Biochemist: A phenylalanine stands out among the arginines on a helix of our target, an Smr domain-containing protein from Actinomycetes. The binder is an antibody Fv, numbered sequentially along each chain.

Target: MTLTLDLHPLFRSDRDIDRAVREIIFRAAATKADRVEIISGKGSGKLRTRVLATLRQPHLKRLYRSFEADPSNQGRIVVHFG

Starting Fv: VH: EVKLVESGGGLVQPGGSLRLACATSGFTFSRYEMSWVRQPPGKALEWLGFIRSERNGGTTEYSASVKGRFTISRDNSQSSLYLQMNTLRAEDSATYYCARHLYLSFSLLDYWGQGTLVTVSA VL: DIVMTQSPSSLAVSAGEKVTMNCKSSQSLYYSDFGDNFLAWYQQKPGQSPKLLIYWADSRYSGVPDRFTGSGSGTDFALTISSVQAEDLAVYYCKQLILPQTFGGGTKLEIK

A model of the two together, with the target as the first chain:
């Protein structure tokens, strides 16, 4: 199962973005989802950078296997579980 | 402006059924998780369940008190949320609220409707 | 299910006074893998539907005055109003954010 976090319409503080990413990763792990797609859009890249910083937090890294931050698709990050 | 309007409440006999609707506007309904919450007159709030967004599979979760009797559904084309209530009991008498989840939150409820009253009485 | 217990059940204070109300959970709401507490506070004014006040134990929702402060961690949480205003007359509910979600019984705040 894939869960999706579409941040594109979301204009909030760095803390709210961090919490949204942490929540979907936590709940994906708890429900044994296969992957999470995080959609940041192709704007300034600041949202993508915030998402990457959040994913690298040590407590979150324990919950997922890997992520793909393909340079050719800067609007999407795929996080793999399992 | 985010707006949620419940309807379909009324008087019903024990053992009966009732279908509540929640008409929404002012946001992209299909992207949001949605909850039902009830409140018996003069008593505390009780969360009943929620339905996930379309992208997150549209699946449901229920409280133990209503699981098996109540069904949450959504119609994304009409921006509407529904609660089908079967096998109604006197203790189901309450004001029923629909509530929108904070975007991509599985738990936080940022906008609520005005509520619709359900009275289960012989 | 996680049981949420609020105290006191009601209280009355004069405008301008500081109040603190408490919420206890039957199990810890702090999850180290998440990094925050799974707790929110809601305000319900007479005749109105509830409104989100505080989320993740200590973050104010948009438009909530800074006189409202959420605190606590684990099993013990508090909502503090630093200088109560007449419009703060309401019942305050805590809610745990794990599934299935559960509300506390509420604390009714009255203004003398």

How do they meet?

Structural biologist: All structures and binding effects here are predictions, with nothing measured. That phenylalanine, target F26, lies against light-chain CDR-L1. Light-chain aspartates pair with nearby arginines, while the heavy chain reaches target E23 and the strand carrying T4 and D6.

Biochemist: What is your verdict on heavy-chain G57S with light-chain W56F?

Structural biologist: Very unfavourable; predicted binding drops sharply. In the parent sequence, G57 has no steady contact, while W56 rests against target R19 and E23. A smaller ring may cover them poorly, but the variant has no reliable pose to inspect.

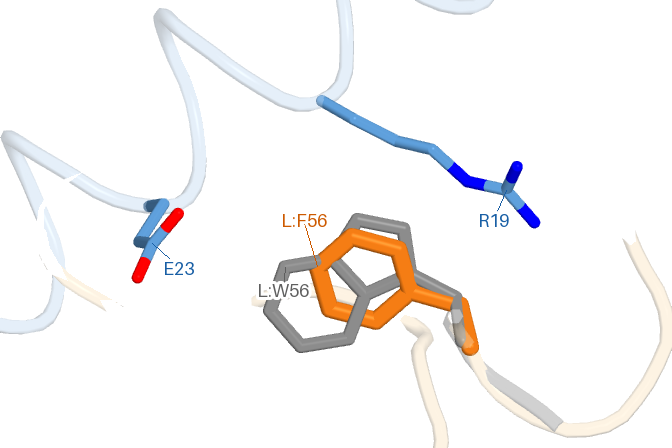
Light-chain W56F laid onto the parent's pose near target R19 and E23, with the old side chain gray, the new one orange and target residues blue. Here and below, any dashes link polar atoms that lie close in one sampled model; the text follows the consensus of the predictions, so the two can differ.

Biochemist: With light-chain Y55F/S59R, would the Fv be a worse binder or a better one?

Structural biologist: Much worse, by prediction, with no trustworthy pose. Framework Y55 loses the hydroxyl that bonds to target D16. S59 hydrogen-bonds to target R19, and an arginine there plausibly repels it.

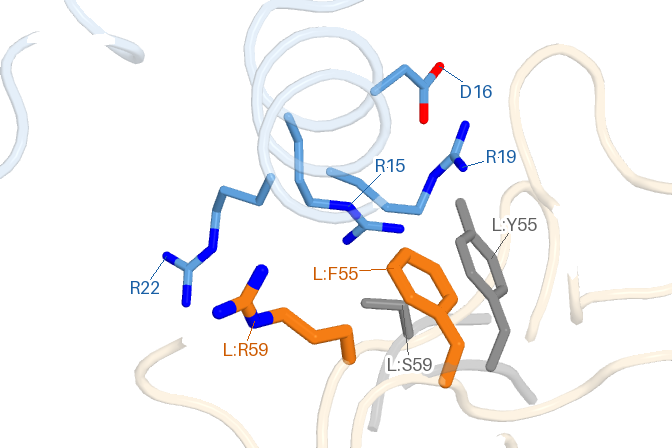
Light-chain Y55F/S59R with target R15, D16, R19 and R22.

Biochemist: Heavy-chain L102N with light-chain D36Y binds about like the parent sequence: true or false?

Structural biologist: False; it is predicted to bind far worse and cannot be placed confidently. L102 leans on target R12, and D36 forms salt bridges with target R19 and R22, which a neutral tyrosine cannot replace.

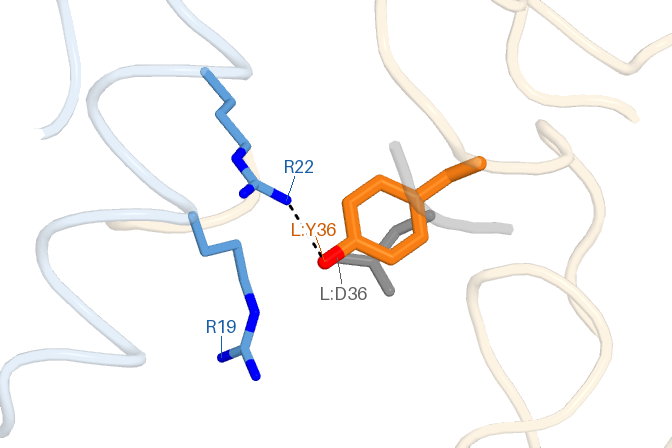
Light-chain D36Y with target R19 and R22.

Biochemist: Does heavy-chain L102Y/S105D with light-chain Y31G hurt or help?

Structural biologist: It hurts predicted binding badly, leaving the pose uncertain. Besides replacing the leucine against target R12, it puts an acid beside target E23 and removes a ring from target F26. Any of these could contribute.

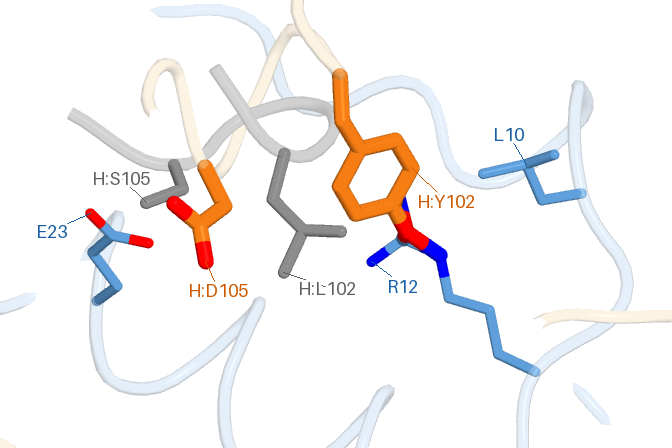
Heavy-chain L102Y/S105D with target L10, R12 and E23.

Biochemist: How do you judge heavy-chain G57Y with light-chain L99I?

Structural biologist: Neutral; predicted binding is flat. The new tyrosine only grazes target T2, and isoleucine brushes target R27 as leucine does. Both positions seem peripheral, and the parent sequence stays.

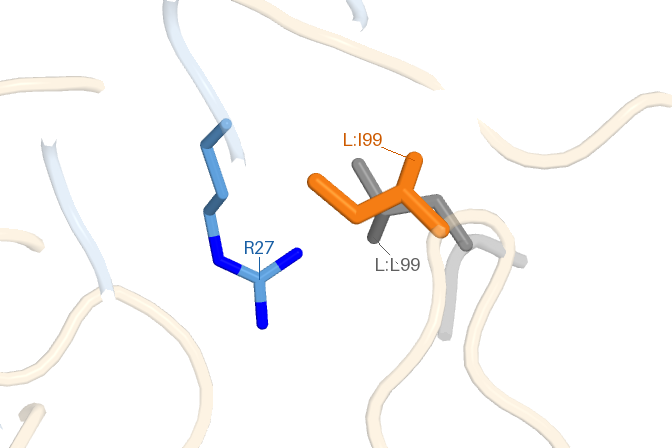
Light-chain L99I with target R27.

Biochemist: Would heavy-chain T59Y/S105H be better or worse?

Structural biologist: Worse, in the prediction. Y59 settles against target M1, which threonine only skims, and heavy-chain F106 gains contact with target E23. H105 grazes target D16 as well as E23. These added contacts don't explain the decline.

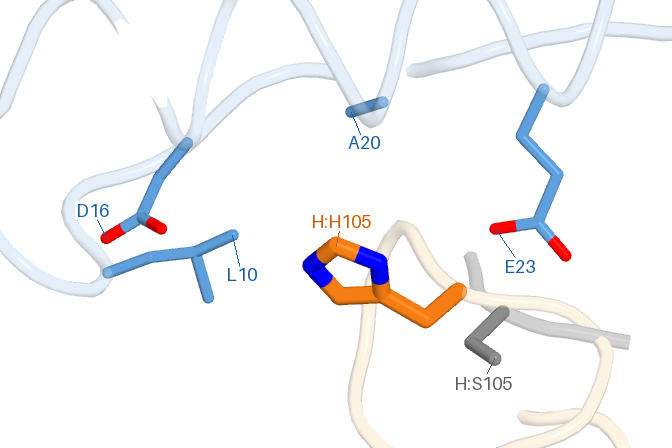
Heavy-chain S105H with target L10, D16, A20 and E23.

Biochemist: Suppose I claim heavy-chain R31D/S107G binds about as well as the parent sequence.

Structural biologist: False; modelled binding is far worse, with no dependable pose. R31 lightly touches target D6 and P9, so aspartate may repel D6. Glycine removes a side chain bordering target E23 and R27, and could loosen CDR-H3.

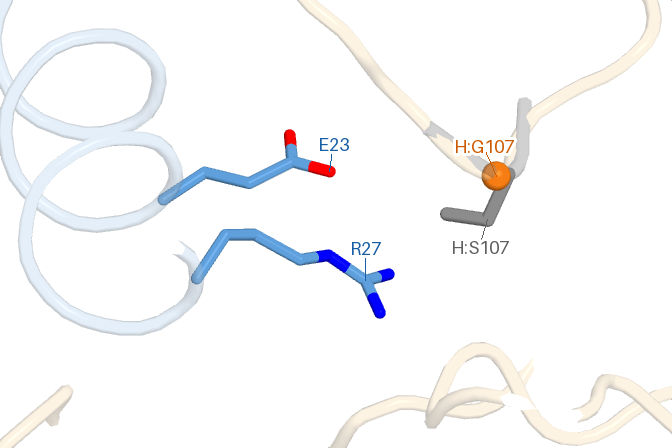
Heavy-chain S107G with target E23 and R27.

Biochemist: Say whether light-chain F34W/L99F hurts or helps.

Structural biologist: It hurts greatly in the prediction, and the pose is unresolved. F34 nestles against target R22, E23 and F26, its backbone hydrogen-bonding to R22. Tryptophan may not fit that niche, though the added bulk at 99, near target R27, could also matter.

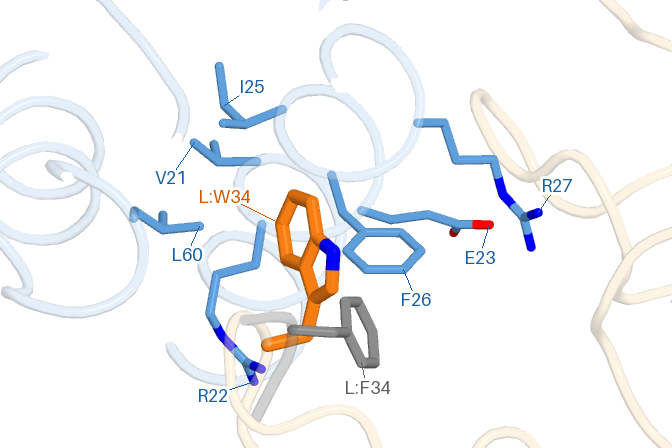
Light-chain F34W laid onto the parent's pose near target R22, E23 and F26.

Biochemist: Your verdict on heavy-chain Y103K with light-chain F38Y/Y55K?

Structural biologist: Strongly unfavourable; expected binding plunges, with no credible pose. Y103 lies against target D6 and P9 and bonds to the D6 backbone, F38 meets target F26, and Y55 bonds to target D16. Lysines may suit those acids in charge but not in shape.

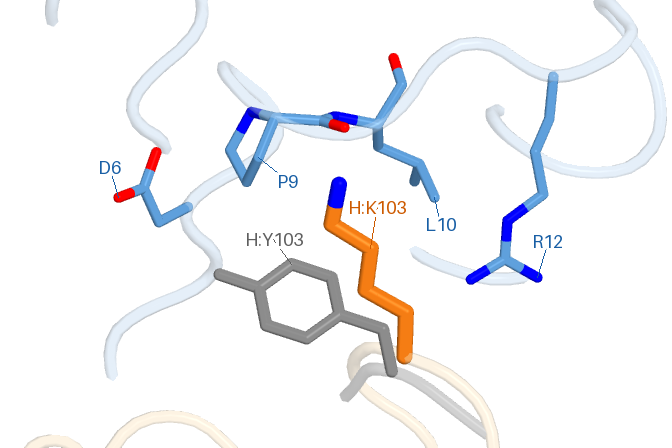
Heavy-chain Y103K laid onto the parent's pose near target D6, P9, L10 and R12.

Biochemist: Would heavy-chain L104F with light-chain Y55Q improve or weaken binding?

Structural biologist: Neither, by prediction, so we still have the starting sequence. Phenylalanine extends leucine's contact with target L5 to L7, L10 and A20, while glutamine loses the bond to target D16. The effects may cancel, or both may be small.

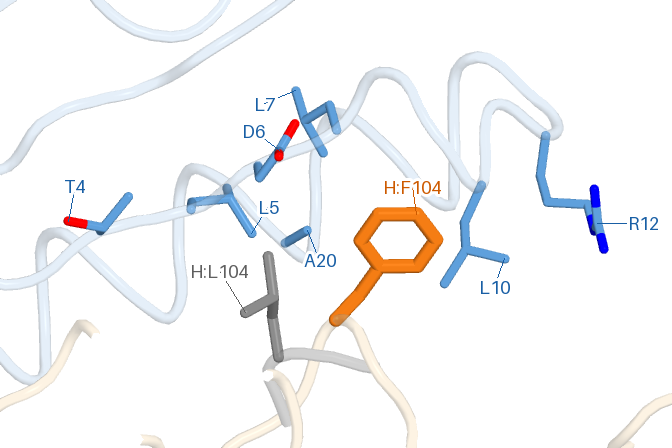
Heavy-chain L104F with target L5, L7, L10 and A20.

Biochemist: True or false: heavy-chain L104G with light-chain S32E leaves binding about equal?

Structural biologist: False; predicted binding is better, and this becomes the parent sequence. Glycine gives up packing against target L5, but neighbouring heavy-chain S105 gains a hydrogen bond to target E23, perhaps because the loop can settle differently. E32 brushes target H59, as serine does, and now R62, a compatible charge. Either mutation could be responsible.

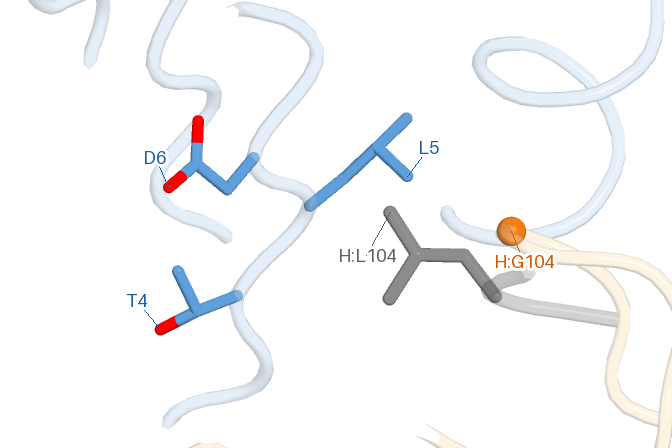
Heavy-chain L104G with target T4, L5 and D6.

Biochemist: Does heavy-chain R55A with light-chain S59D help or hurt?

Structural biologist: It helps predicted binding, and both mutations carry forward. D59 trades a hydrogen bond to target R19 for salt bridges with R15 and R19, although light-chain D58 and D36 lose theirs to target R15 and R22, respectively. Alanine gives up packing on target T4 and the bridge to D6, but heavy-chain R31 takes over that bridge, which may cushion the loss.

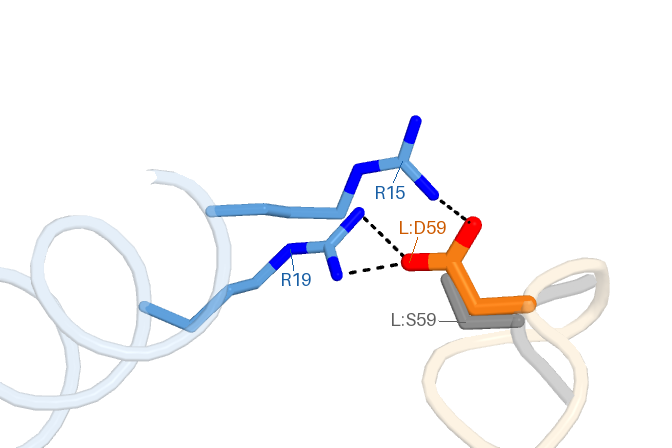
Light-chain S59D with target R15 and R19.

Biochemist: What verdict does heavy-chain R31P/S107D get?

Structural biologist: Very unfavourable; computed binding collapses and no clear pose emerges. Proline removes the new bridge to target D6. S107 hydrogen-bonds to target E23 in this parent, so aspartate probably sets like charges together.

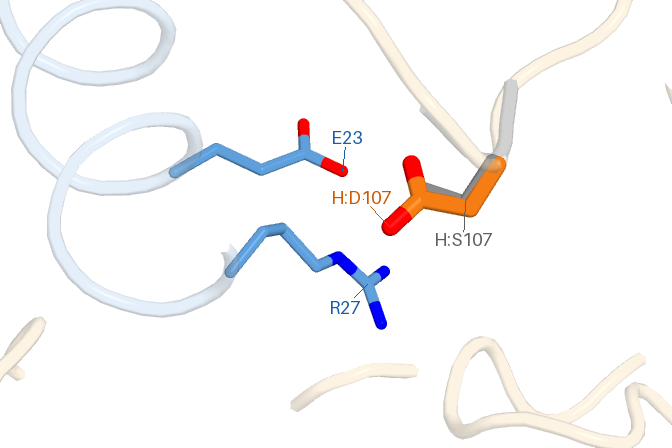
Heavy-chain S107D laid onto the parent's pose near target E23 and R27.

Biochemist: Would heavy-chain R52L/S107L with light-chain Y31H be worse or better?

Structural biologist: Better, as modelled, giving a new parent sequence. L107 swaps the hydrogen bond for packing against target E23, joined by heavy-chain F106. H31 keeps a ring on target F26, and L52 grazes target R27 rather than T31. Heavy-chain E61 gains a salt bridge to R27, possibly helped by removing the positive R52, and heavy-chain A55 bonds backbone to backbone with target T4. F106 leaves target L3 and light-chain L97 loses its bond to R27. No single mutation can take the credit.

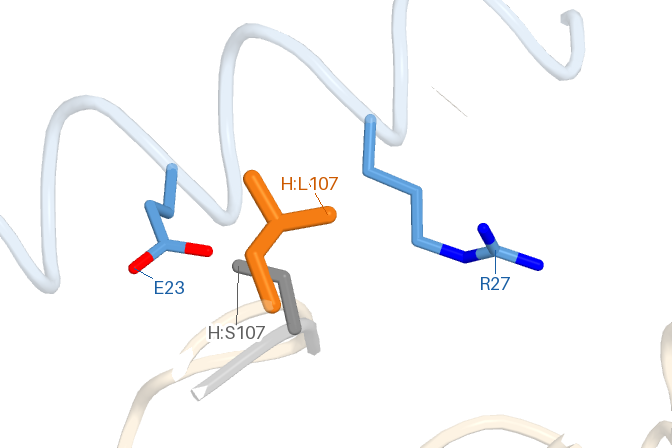
Heavy-chain S107L with target E23 and R27.

Biochemist: Heavy-chain G104Q/L107K with light-chain D36W binds about like that parent: true or false?

Structural biologist: False; it is predicted to bind far worse, without a reliable pose. Glutamine adds a polar group near target L5 and A20, lysine replaces the leucine on target E23, and tryptophan removes the charge bridging target R19 and, once again, R22.

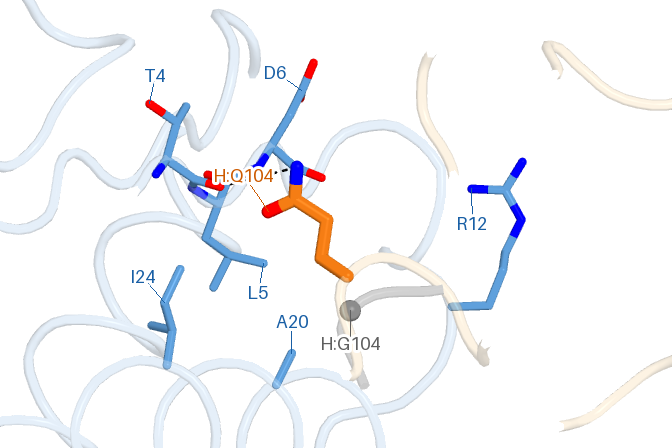
Heavy-chain G104Q with target L5, A20 and I24.

Biochemist: Does heavy-chain R31Y with light-chain I98L hurt or help?

Structural biologist: It hurts predicted binding. Position 98 has no steady contact either way, whereas Y31 abandons the bridge to target D6, the likelier cause. Heavy-chain A55 also loses its bond to target T4, and heavy-chain F106 its packing against target E23.

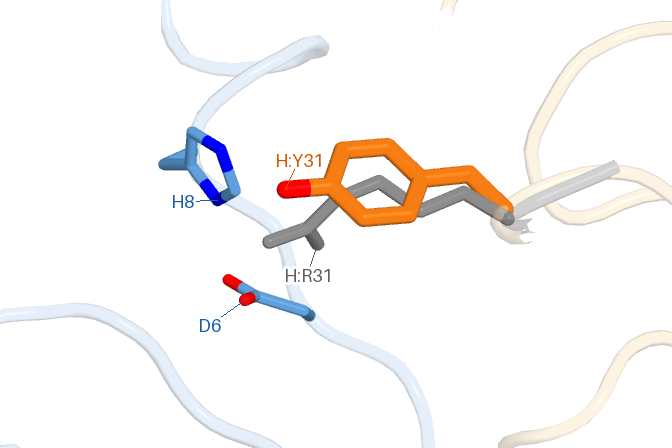
Heavy-chain R31Y with target D6 and H8.

Biochemist: And your verdict on heavy-chain R31Y/S53N with light-chain D36G?

Structural biologist: Unfavourable; predicted binding goes down. Position 53 makes no steady contact before or after. The bridges to target D6, R19 and R22 disappear, as does heavy-chain A55's bond to T4. Light-chain G35 bonds to R22 through its backbone and light-chain Y55 leans on R19, apparently without compensating.

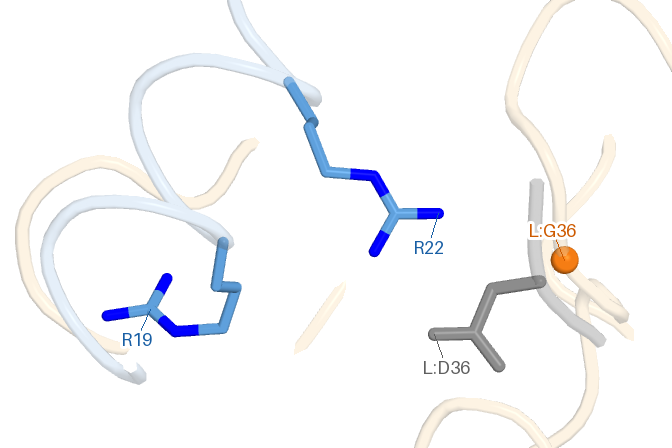
Light-chain D36G with target R19 and R22.

Biochemist: Would light-chain F34G/D59Y tighten the Fv's hold on the target or loosen it?

Structural biologist: It is predicted to loosen it greatly, with the pose in doubt. Glycine removes the ring against target R22, E23 and F26, and tyrosine removes the charge paired with target R15 and R19. Both losses are plausible causes.

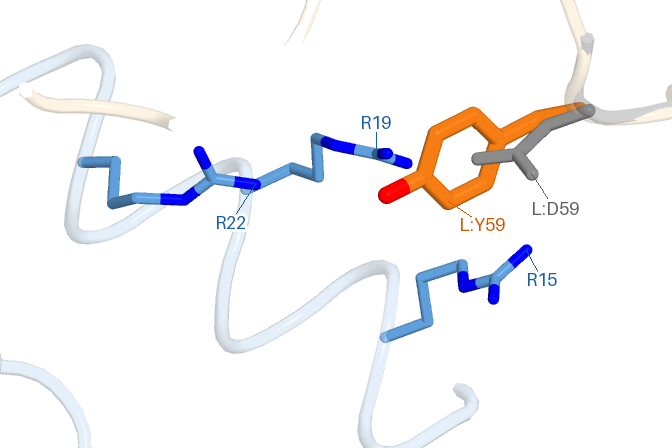
Light-chain D59Y laid onto the parent's pose near target R15, R19 and R22.

Biochemist: Which design is best overall?

Structural biologist: The one carrying heavy-chain R52L/R55A/L104G/S107L and light-chain Y31H/S32E/S59D. It is predicted to bind far better than the start, with a confidently modelled interface.

Final Fv: VH: EVKLVESGGGLVQPGGSLRLACATSGFTFSRYEMSWVRQPPGKALEWLGFILSEANGGTTEYSASVKGRFTISRDNSQSSLYLQMNTLRAEDSATYYCARHLYGSFLLLDYWGQGTLVTVSA VL: DIVMTQSPSSLAVSAGEKVTMNCKSSQSLYHEDFGDNFLAWYQQKPGQSPKLLIYWADDRYSGVPDRFTGSGSGTDFALTISSVQAEDLAVYYCKQLILPQTFGGGTKLEIK

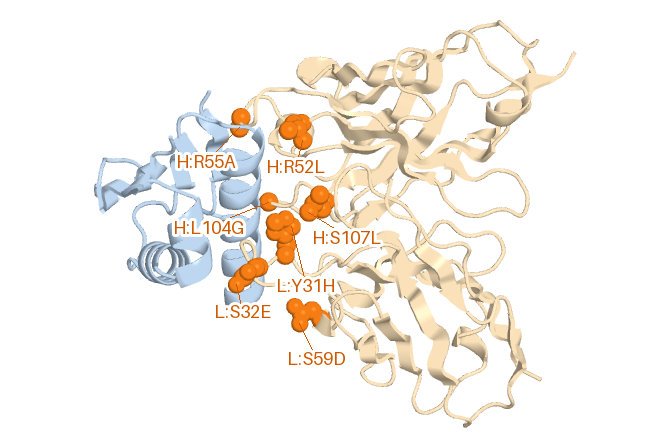
The final complex, with the target pale blue, the binder pale orange and side chains that differ from the start as orange spheres.

Biochemist: So what does this target want?

Structural biologist: The predictions favour acids facing its arginines: light-chain D59 and D36 for R15, R19 and R22, light-chain D33 for R62, and heavy-chain E61 for R27. They favour rings on the helix, with light-chain H31, F34 and F38 around target F26, and light-chain W56 over R19 and E23.

On the heavy chain, they favour uncharged S105, F106 and L107 around target E23, with a flexible glycine at 104. The target's strand takes backbone hydrogen bonds from A55, N56 and Y103, while R31 pairs with its D6.

They disfavour acids beside target E23 or D6, an arginine facing R19, replacing light-chain D36, and enlarging or stripping light-chain F34. Extra contact alone brings no assured gain. Because the mutations come in groups, each single-position preference remains an inference.